Antibody Fv design against an Smr/MutS family protein

The site on this Smr/MutS family protein from Eubacteriales poses a mixed chemical problem. It consists largely of loops, including the C-terminal end of the sequence shown, where arginines and a glutamate lie among tyrosines and aliphatic side chains. A binder has to cover the nonpolar surface while leaving each charged group either a partner or access to water.

Target sequence: MELDLHGKNLFQARTAVMSALARATAADYRLRIIHGHKQGSAIRDMVRSEFKNHPRVIRMESSPNPGQTIFVLREYA

Starting Fv: VH: EVQLLESGGGLVQPGGSLRLSCAASGLTISNYGMTWVRQAPGKGLEWVSGIAPGDDRTYYADSVKGRFTISRDNSKNTLYLQMNSLRAEDTAVYYCAKVPHPDDLRSYWGQGTLVTVSS VL: DIQMTQSPSSLSASVGDRVTITCRSSQGVNDALAWYQQKPEKAPQSLIYAADKLESGVPSRFSGSGSGTDFTLTISNLQPEDFATYYCQQDLKPPFTFGGGTKVEIK

Backbone model:
């Protein structure tokens, strides 16, 4: 599952992330959130701080792309 | 026709060691999460350990952490459980299983191998 | 760890009955919930995966429902071969814990 937050304000981005988490199914093991990194960090910081304890988010994985954050929704093992 | 076949069970004294094997056919174990599950006589199912595809990240139940090691040899398509410092409470039938994955949400189980830890 | 509470621990039923087994998780597991059937001295057999999806070859009298924390396995029109022990398991994250089991016995 992938979610692109480019062009959204904080409220729109938060709402989009909540909606994506609500729609996730048993086949959705990862949610890749594309938020950018070059024009400020407000969305990235909101994503990483406000959802780190969300019930559907087991943990966050590092991405080589600093414009992305990965939510682990289900473990492979 | 996925088949998982456990072996290596037997009688062992407390404090002893044993290595279980799970030979797989009909699936490539390196693509999937693999687990060991045990069942003590007359008791329910207990998840013991798992190994993830890709990075081979491992997980253990608190009851076995530090004593058991899960591993796999992808060239032999075989999963292992090294059991050290065995205790009477480790007596169980041990099953290997393939866990759900985005490509196949089903699980597959072996027939089990009995480990008895007794003086 | 996610604790799985299964009830009842046992039940007695007659052929043709409708039986319901419940499984409750201590945390939300979405639809990452499996049901297994185990007959004496046999390995567990998959019945239901992803909360409500029937495994290949499982009769349609078996059904699963629920999401989040509350799950139900229903067996309609109970048959002689259905007398077994049933387990739920969350497979969201390790440890992939099981319910305590429900033994279904002939009345």
């Amino acid at each position: 599952m992938e979610l692109d937050l480019h062009g959204k304000n904080l409220f729109q981005a938060r709402t989009a992330v909540m909606s994506a988490l609500a729609r996730a199914t048993a086949a959705d093991y990862r949610l890749r959130i594309i938020h950018g990194h070059k024009q400020g960090s407000a969305i990235r910081d909101m994503v990483r701080s406000e959802f780190k304890n969300h019930p559907r988010v087991i943990r966050m994985e590092s991405s080589p792309n600093p414009g992305q954050t990965i939510f682990v929704l289900r473990e492979y093992a | 026709e996925v088949q998982l076949l456990e072996s290596g069970g037997g009688l062992v004294q407390p404090g002893g060691s044993l290595r279980l094997s799970c030979a797989a056919s009909g699936l490539t174990i390196s693509n999937y999460g693999m687990t060991w599950v045990r069942q003590a006589p007359g008791k329910g199912l207990e998840w013991v350990s798992g190994i993830a595809p890709g990075d081979d990240r491992t997980y253990y139940a608190d009851s076995v952490k530090g004593r058991f090691t899960i591993s796999r040899d992808n060239s032999k398509n075989t999963l292992y459980l090294q059991m050290n410092s065995l205790r009477a409470e480790d007596t169980a039938v041990y099953y290997c299983a393939k866990v759900p994955h985005p490509d196949d949400l089903r699980s597959y189980w072996g027939q089990g191998t009995l480990v008895t830890v007794s003086s | 760890d996610i604790q799985m509470t299964q009830s009842p621990s046992s039940l007695s039923a007659s052929v043709g009955d409708r039986v319901t087994i419940t499984c409750r998780s201590s945390q939300g597991v979405n639809d990452a919930l499996a049901w297994y059937q185990q007959k004496p001295e046999k390995a567990p057999q998959s019945l239901i995966y992803a909360a409500d999806k029937l495994e290949s070859g499982v009769p349609s009298r078996f059904s699963g429902s629920g999401s989040g924390t509350d799950f139900t396995l229903t067996i309609s029109n109970l048959q002689p071969e259905d007398f077994a022990t049933y387990y739920c398991q969350q497979d969201l994250k390790p440890p992939f814990t099981f319910g305590g089991g429900t033994k279904v016995e002939i009345k």

All structures and binding outcomes here are computed predictions, and none comes from an experiment. Binder residues carry H: for the heavy chain or L: for the light chain, and target residues have no prefix. Numbering runs sequentially along each chain and follows no antibody scheme. Each trial modifies the running best, initially the starting Fv.

1. L:N30D alters a CDR-L1 asparagine that lies against R56 and hydrogen-bonds to it. Predicted affinity is far lower. The variant cannot be placed reliably on the target, so there are no new contacts to read. Aspartate might be expected to pair with arginine, but a nearby opposite charge is apparently not enough.

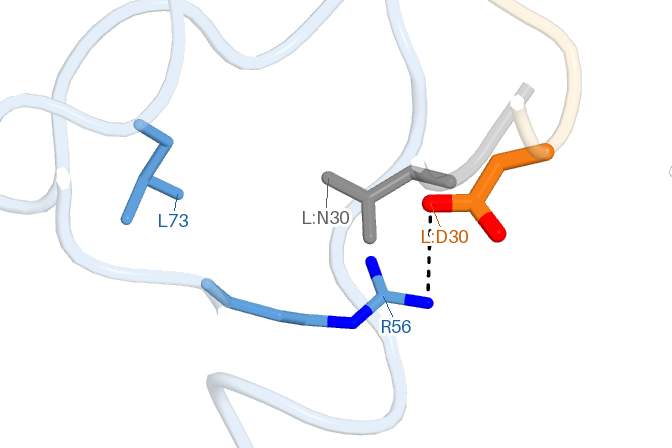
L:N30D near R56 and L73, with the old side chain in gray, the new one in orange and target residues in blue. These views use one predicted model apiece and draw its polar contacts as dashes; a bond that most other predictions lack is treated as absent in the text.

2. L:F96K replaces a CDR-L3 phenylalanine that rests on the terminal A77. The variant ranks about the same, and the change is not kept. Lysine still lies against A77 and adds a hydrogen bond to its backbone, a gain that may just offset losing the ring and partly burying a charge.

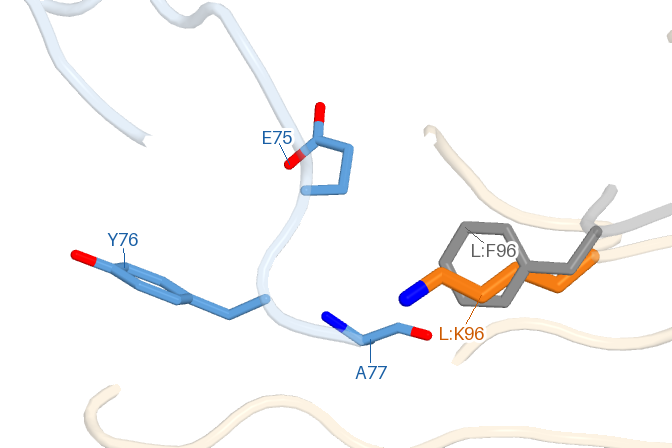
L:F96K beside E75, Y76 and A77.

3. L:N30Q lengthens the amide that hydrogen-bonds to R56 by one methylene. It ranks far lower, with no dependable binding geometry. Since both a charged residue of the same size and a longer neutral one fare badly, the position probably depends on asparagine's particular reach and bonding pattern.

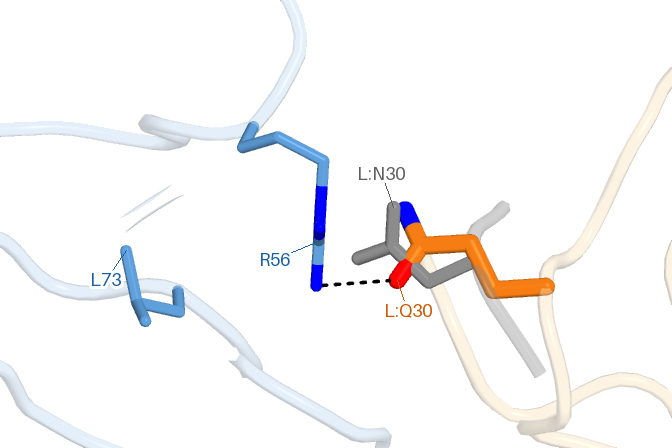
L:N30Q with R56 and L73.

4. H:G33A + H:I51R + H:P102L spans all three heavy-chain CDRs. H:G33 grazes Y76 and A77, H:I51 just reaches A77, and H:P102 sits against Y29 and Y76. The combination has far lower predicted affinity, and its placement is uncertain. Losing a rigid proline against the tyrosines is a plausible cause, but the added methyl group or the new charge could also be responsible.

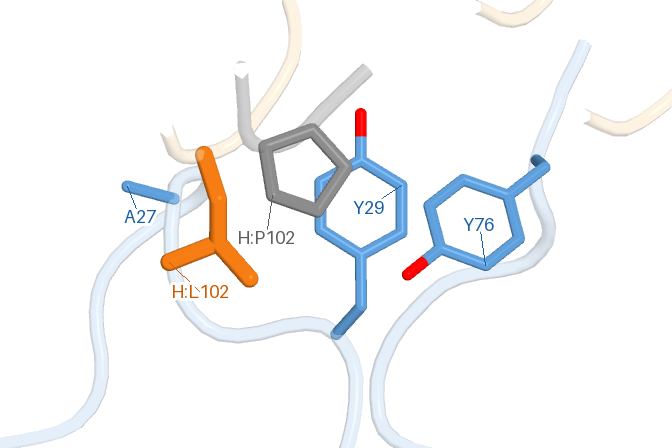
H:P102L among A27, Y29 and Y76.

5. L:D31Y changes a CDR-L1 aspartate in faint contact with T25 and A26. The variant ranks higher and becomes the running best. Tyrosine only skims A24, A26 and R56, so the contacts do not explain the gain. Removing an unpaired charge from the rim of the interface may help.

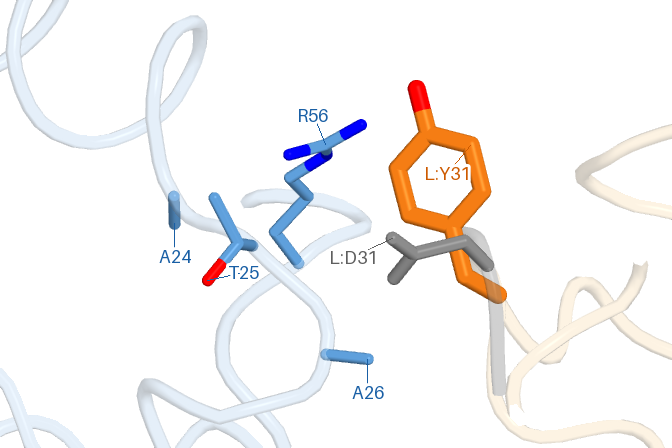
L:D31Y near A24, T25, A26 and R56.

6. H:G33V + H:L105Y + L:D91T alters the glycine bordering Y76 and A77, the CDR-H3 leucine covering A26, A27 and Y29, and a CDR-L3 aspartate. That aspartate holds R74 through a salt bridge and a backbone hydrogen bond. Predicted affinity is much lower, and no trustworthy complex emerges. Threonine cannot supply the charge and the two larger side chains may crowd the target, but these effects cannot be separated.

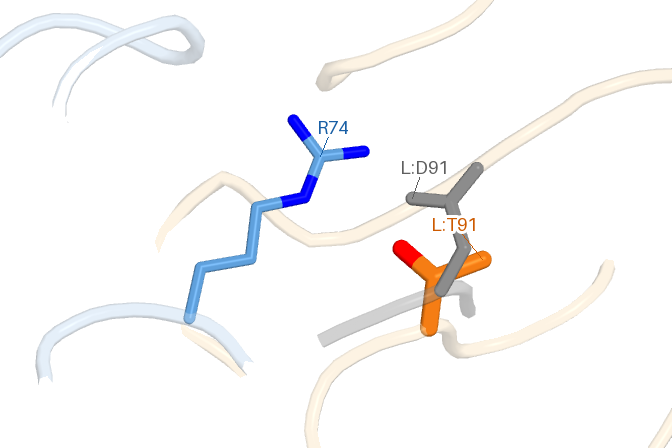
L:D91T beside R74, with the variant overlaid on the earlier design's pose.

7. L:L92D replaces a CDR-L3 leucine that lies against I58 and R74 while its backbone hydrogen-bonds to that of E75. This design ranks far below the running best, and its binding mode is unresolved. Leucine probably covers I58 and the aliphatic stem of R74, a setting in which a carboxylate would be costly to strip of water.

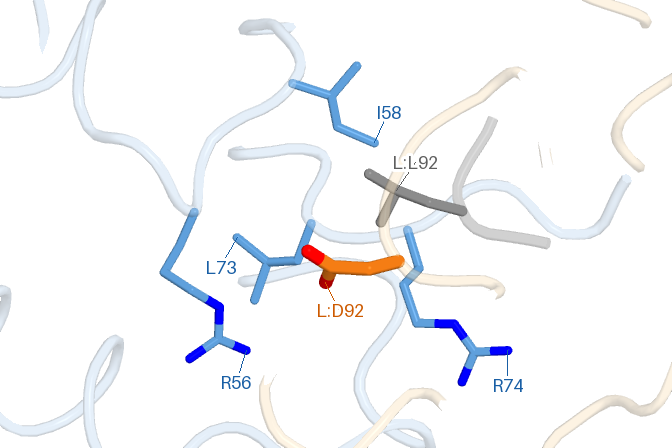
L:L92D with R56, I58, L73 and R74.

8. H:I51L + H:Y59F makes two conservative changes in CDR-H2, where H:I51 brushes A77 and H:Y59 rests against it. Predicted affinity is far lower. Both new residues meet A77 as before, and L:N30 even recovers a hydrogen bond to R56, so the contacts do not account for the drop. The tyrosine hydroxyl or the branching of isoleucine may support the loop's shape.

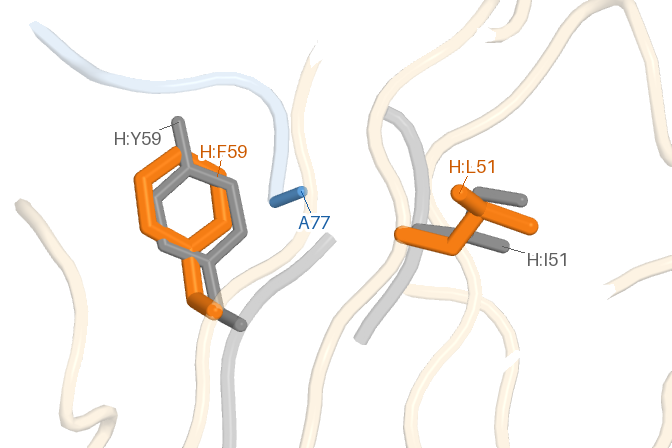
H:I51L + H:Y59F around A77.

9. L:D91Q puts a neutral amide in place of the aspartate that forms the salt bridge and backbone hydrogen bond with R74. The variant ranks far lower and has no well-defined position on the target. Because the change is made alone, it points to the charge pair as an anchor, although glutamine's extra length may also matter.

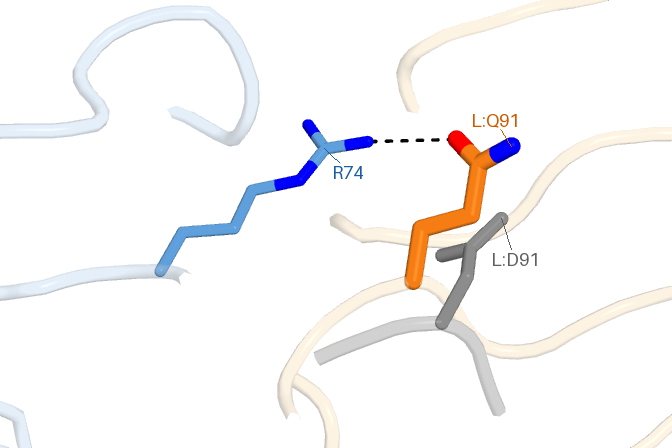
L:D91Q next to R74.

10. H:A52Y + H:V99A + L:E55Q changes a CDR-H2 alanine that grazes A77, a CDR-H3 valine that grazes Y76, and a CDR-L2 glutamate with no lasting target contact. Predicted affinity is higher, and all three changes enter the running best. H:Y52 hydrogen-bonds to R30 and E75 and lies against Y76 and A77, while H:A99 and L:Q55 add no contacts. Nearby, H:R57 gains a salt bridge to E61 but also approaches the like charge of R30. The tyrosine, whose ring and hydroxyl suit this mixed surface, is the likeliest contributor, though no variant isolates it.

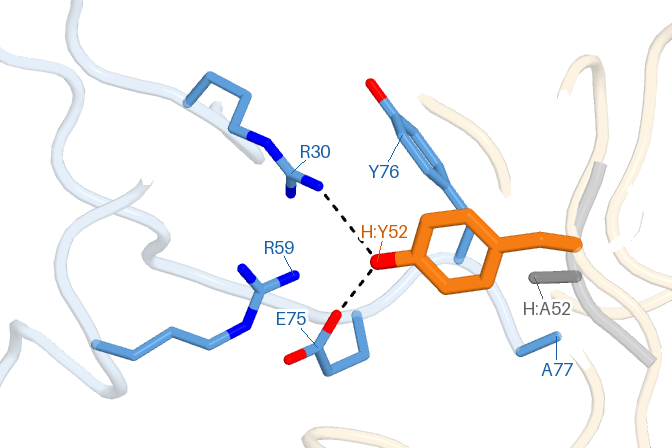
H:A52Y with R30, R59, E75, Y76 and A77.

11. H:I51L + L:D91Q + L:F96K revisits the isoleucine at the edge of A77, the aspartate paired with R74 and the phenylalanine resting on A77. The combination ranks lower. H:L51 remains marginal, L:Q91 keeps the backbone hydrogen bond to R74 without the salt bridge, and L:K96 contacts A77 and hydrogen-bonds to the backbones of E75 and A77. These new bonds may fall short of repaying the lost charge pair.

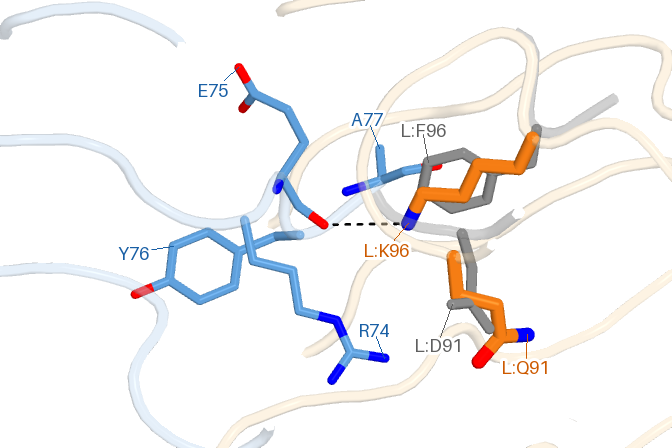
L:D91Q + L:F96K along R74, E75, Y76 and A77.

12. L:F96K, now alone in the design carrying H:Y52, again replaces the ring that rests on A77. This time predicted affinity is lower. Lysine meets A77 and bonds to its backbone as in trial 2, but L:P94 loses its own contact with A77. The hydrogen bond seems at best an even trade, and a poor one when neighboring packing loosens.

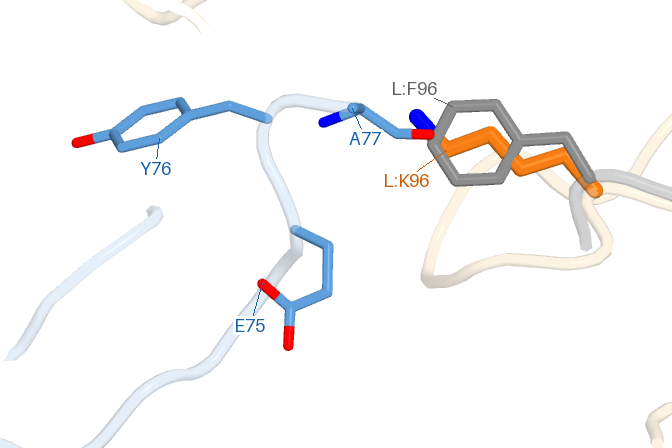
L:F96K near E75, Y76 and A77.

13. H:I29L + H:L105K + L:D91Q alters a CDR-H1 isoleucine with no persistent target contact, the leucine over A26 and A27, and the partner of R74. The design ranks far lower, and the prediction settles on no clear complex. Removing the salt bridge and putting a charge against two alanines are both plausible costs, with their shares unknown.

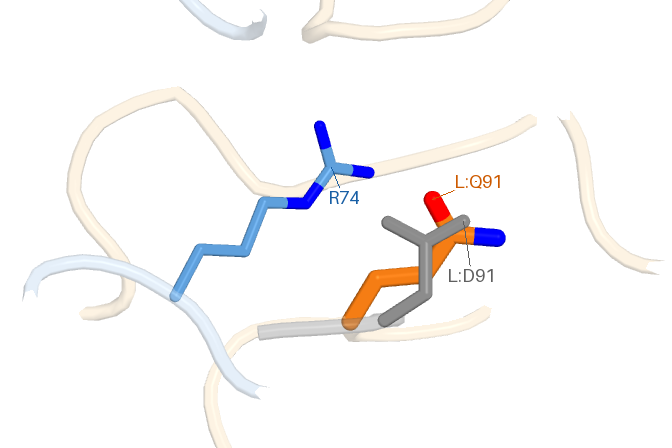
L:D91Q and R74, with the variant superimposed on the earlier design's pose.

14. L:D91V exchanges the aspartate paired with R74 for a branched nonpolar residue of similar size. Predicted affinity is far lower, with no reliable arrangement to inspect. Every design with threonine, glutamine or valine here ranks below its parent, which suggests that the negative charge is what they lack.

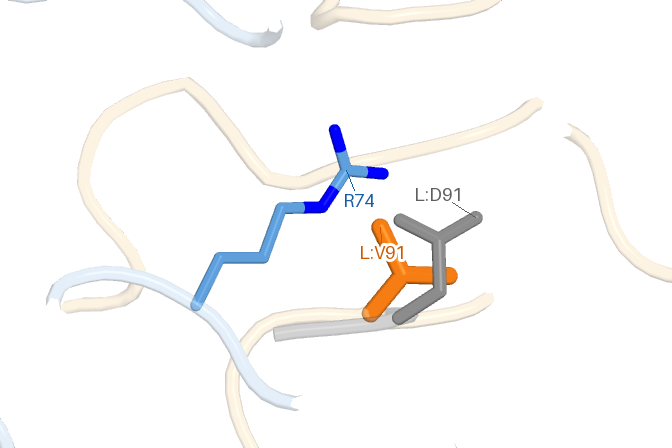
L:D91V and R74, with the variant overlaid on the earlier design's pose.

15. H:G50D adds a side chain to a CDR-H2 glycine that lightly contacts A77. The variant ranks much lower, and where it sits is uncertain. There may be too little room or water for a carboxylate here, and repulsion from the end of the modelled target chain is also possible.

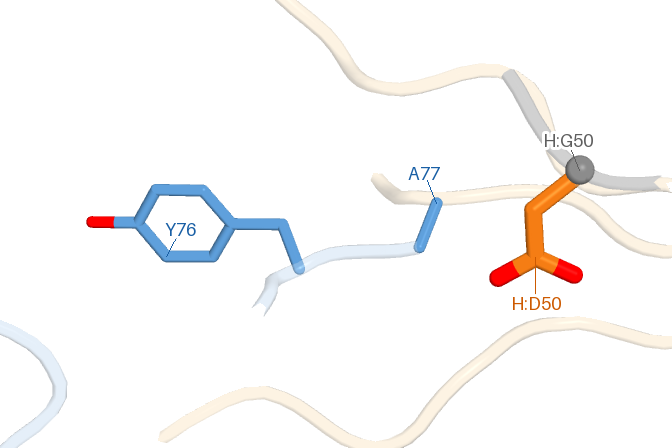
H:G50D near Y76 and A77, with the variant superimposed on the earlier design's pose.

16. H:D55G + L:Y31S changes a CDR-H2 aspartate that makes no consistent target contact and the tyrosine from trial 5, which skims A26 and R56. Predicted affinity is higher, and both changes are kept. H:G55 still has no stable contact, and L:S31 only grazes A26. Elsewhere, H:R57 comes to lie against R59, giving up both its salt bridge to E61 and its closeness to R30, while H:Y52 no longer rests on A77. Glycine may let CDR-H2 settle differently, but the contact shifts are mixed and neither change can be credited alone. The ring at L:31 appears dispensable.

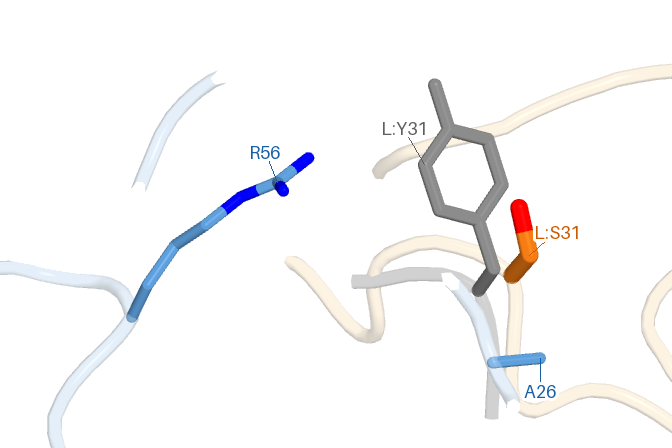
L:Y31S near A26 and R56.

The overall best is the design from trial 16, which differs from the start by H:A52Y + H:D55G + H:V99A + L:D31S + L:E55Q. It ranks far higher than the starting Fv, and its interface is predicted with confidence.

Final Fv: VH: EVQLLESGGGLVQPGGSLRLSCAASGLTISNYGMTWVRQAPGKGLEWVSGIYPGGDRTYYADSVKGRFTISRDNSKNTLYLQMNSLRAEDTAVYYCAKAPHPDDLRSYWGQGTLVTVSS VL: DIQMTQSPSSLSASVGDRVTITCRSSQGVNSALAWYQQKPEKAPQSLIYAADKLQSGVPSRFSGSGSGTDFTLTISNLQPEDFATYYCQQDLKPPFTFGGGTKVEIK

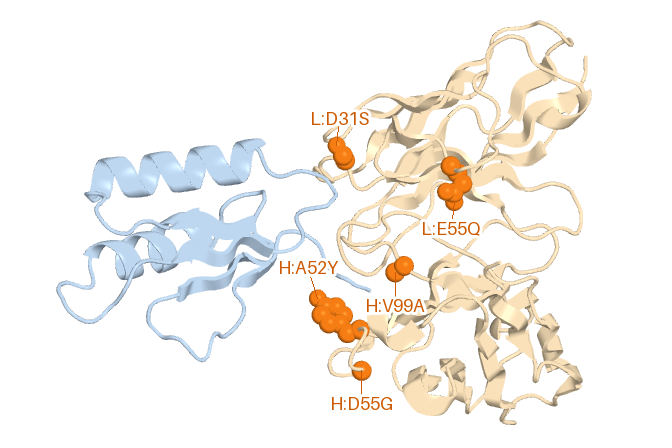
The whole final complex, with the target in pale blue, the binder in pale orange and side chains that differ from the start as orange spheres.

The predictions favor a binder that grips the target's last residues, R74 to A77, with both chains. On the light chain, that means aspartate at L:91 to pair with R74, and a nonpolar leucine at L:92 to cover I58 and R74 while its backbone bonds to E75. L:P94 and L:F96 enclose A77, and lysine at L:96 brings no advantage despite its extra hydrogen bonding. Beside R56, asparagine at L:30 is preferred to both aspartate and glutamine.

On the heavy chain, the favored designs keep the CDR-H3 backbone hydrogen bonds from H:P100 and H:H101 to Y29, with H:P102 against Y29 and Y76 and a leucine at H:105 over A26 and A27. Changes at H:102 and H:105 occur only in combinations, so their individual needs are less certain. Tyrosine at H:52, also introduced alongside other changes, joins H:P53 against Y76 and in the final model hydrogen-bonds to R30, R59 and E75.

The predictions leave room for change at the periphery, where the best design has neutral residues at L:31, L:55 and H:55 in place of acids. They disfavor neutralizing L:D91, placing aspartate at L:30, L:92 or H:50, and making even the conservative pair H:I51L + H:Y59F. Although the site is rich in arginine, the modelled preference is for one well-placed carboxylate at R74, surrounded by close nonpolar packing and neutral hydrogen bonds.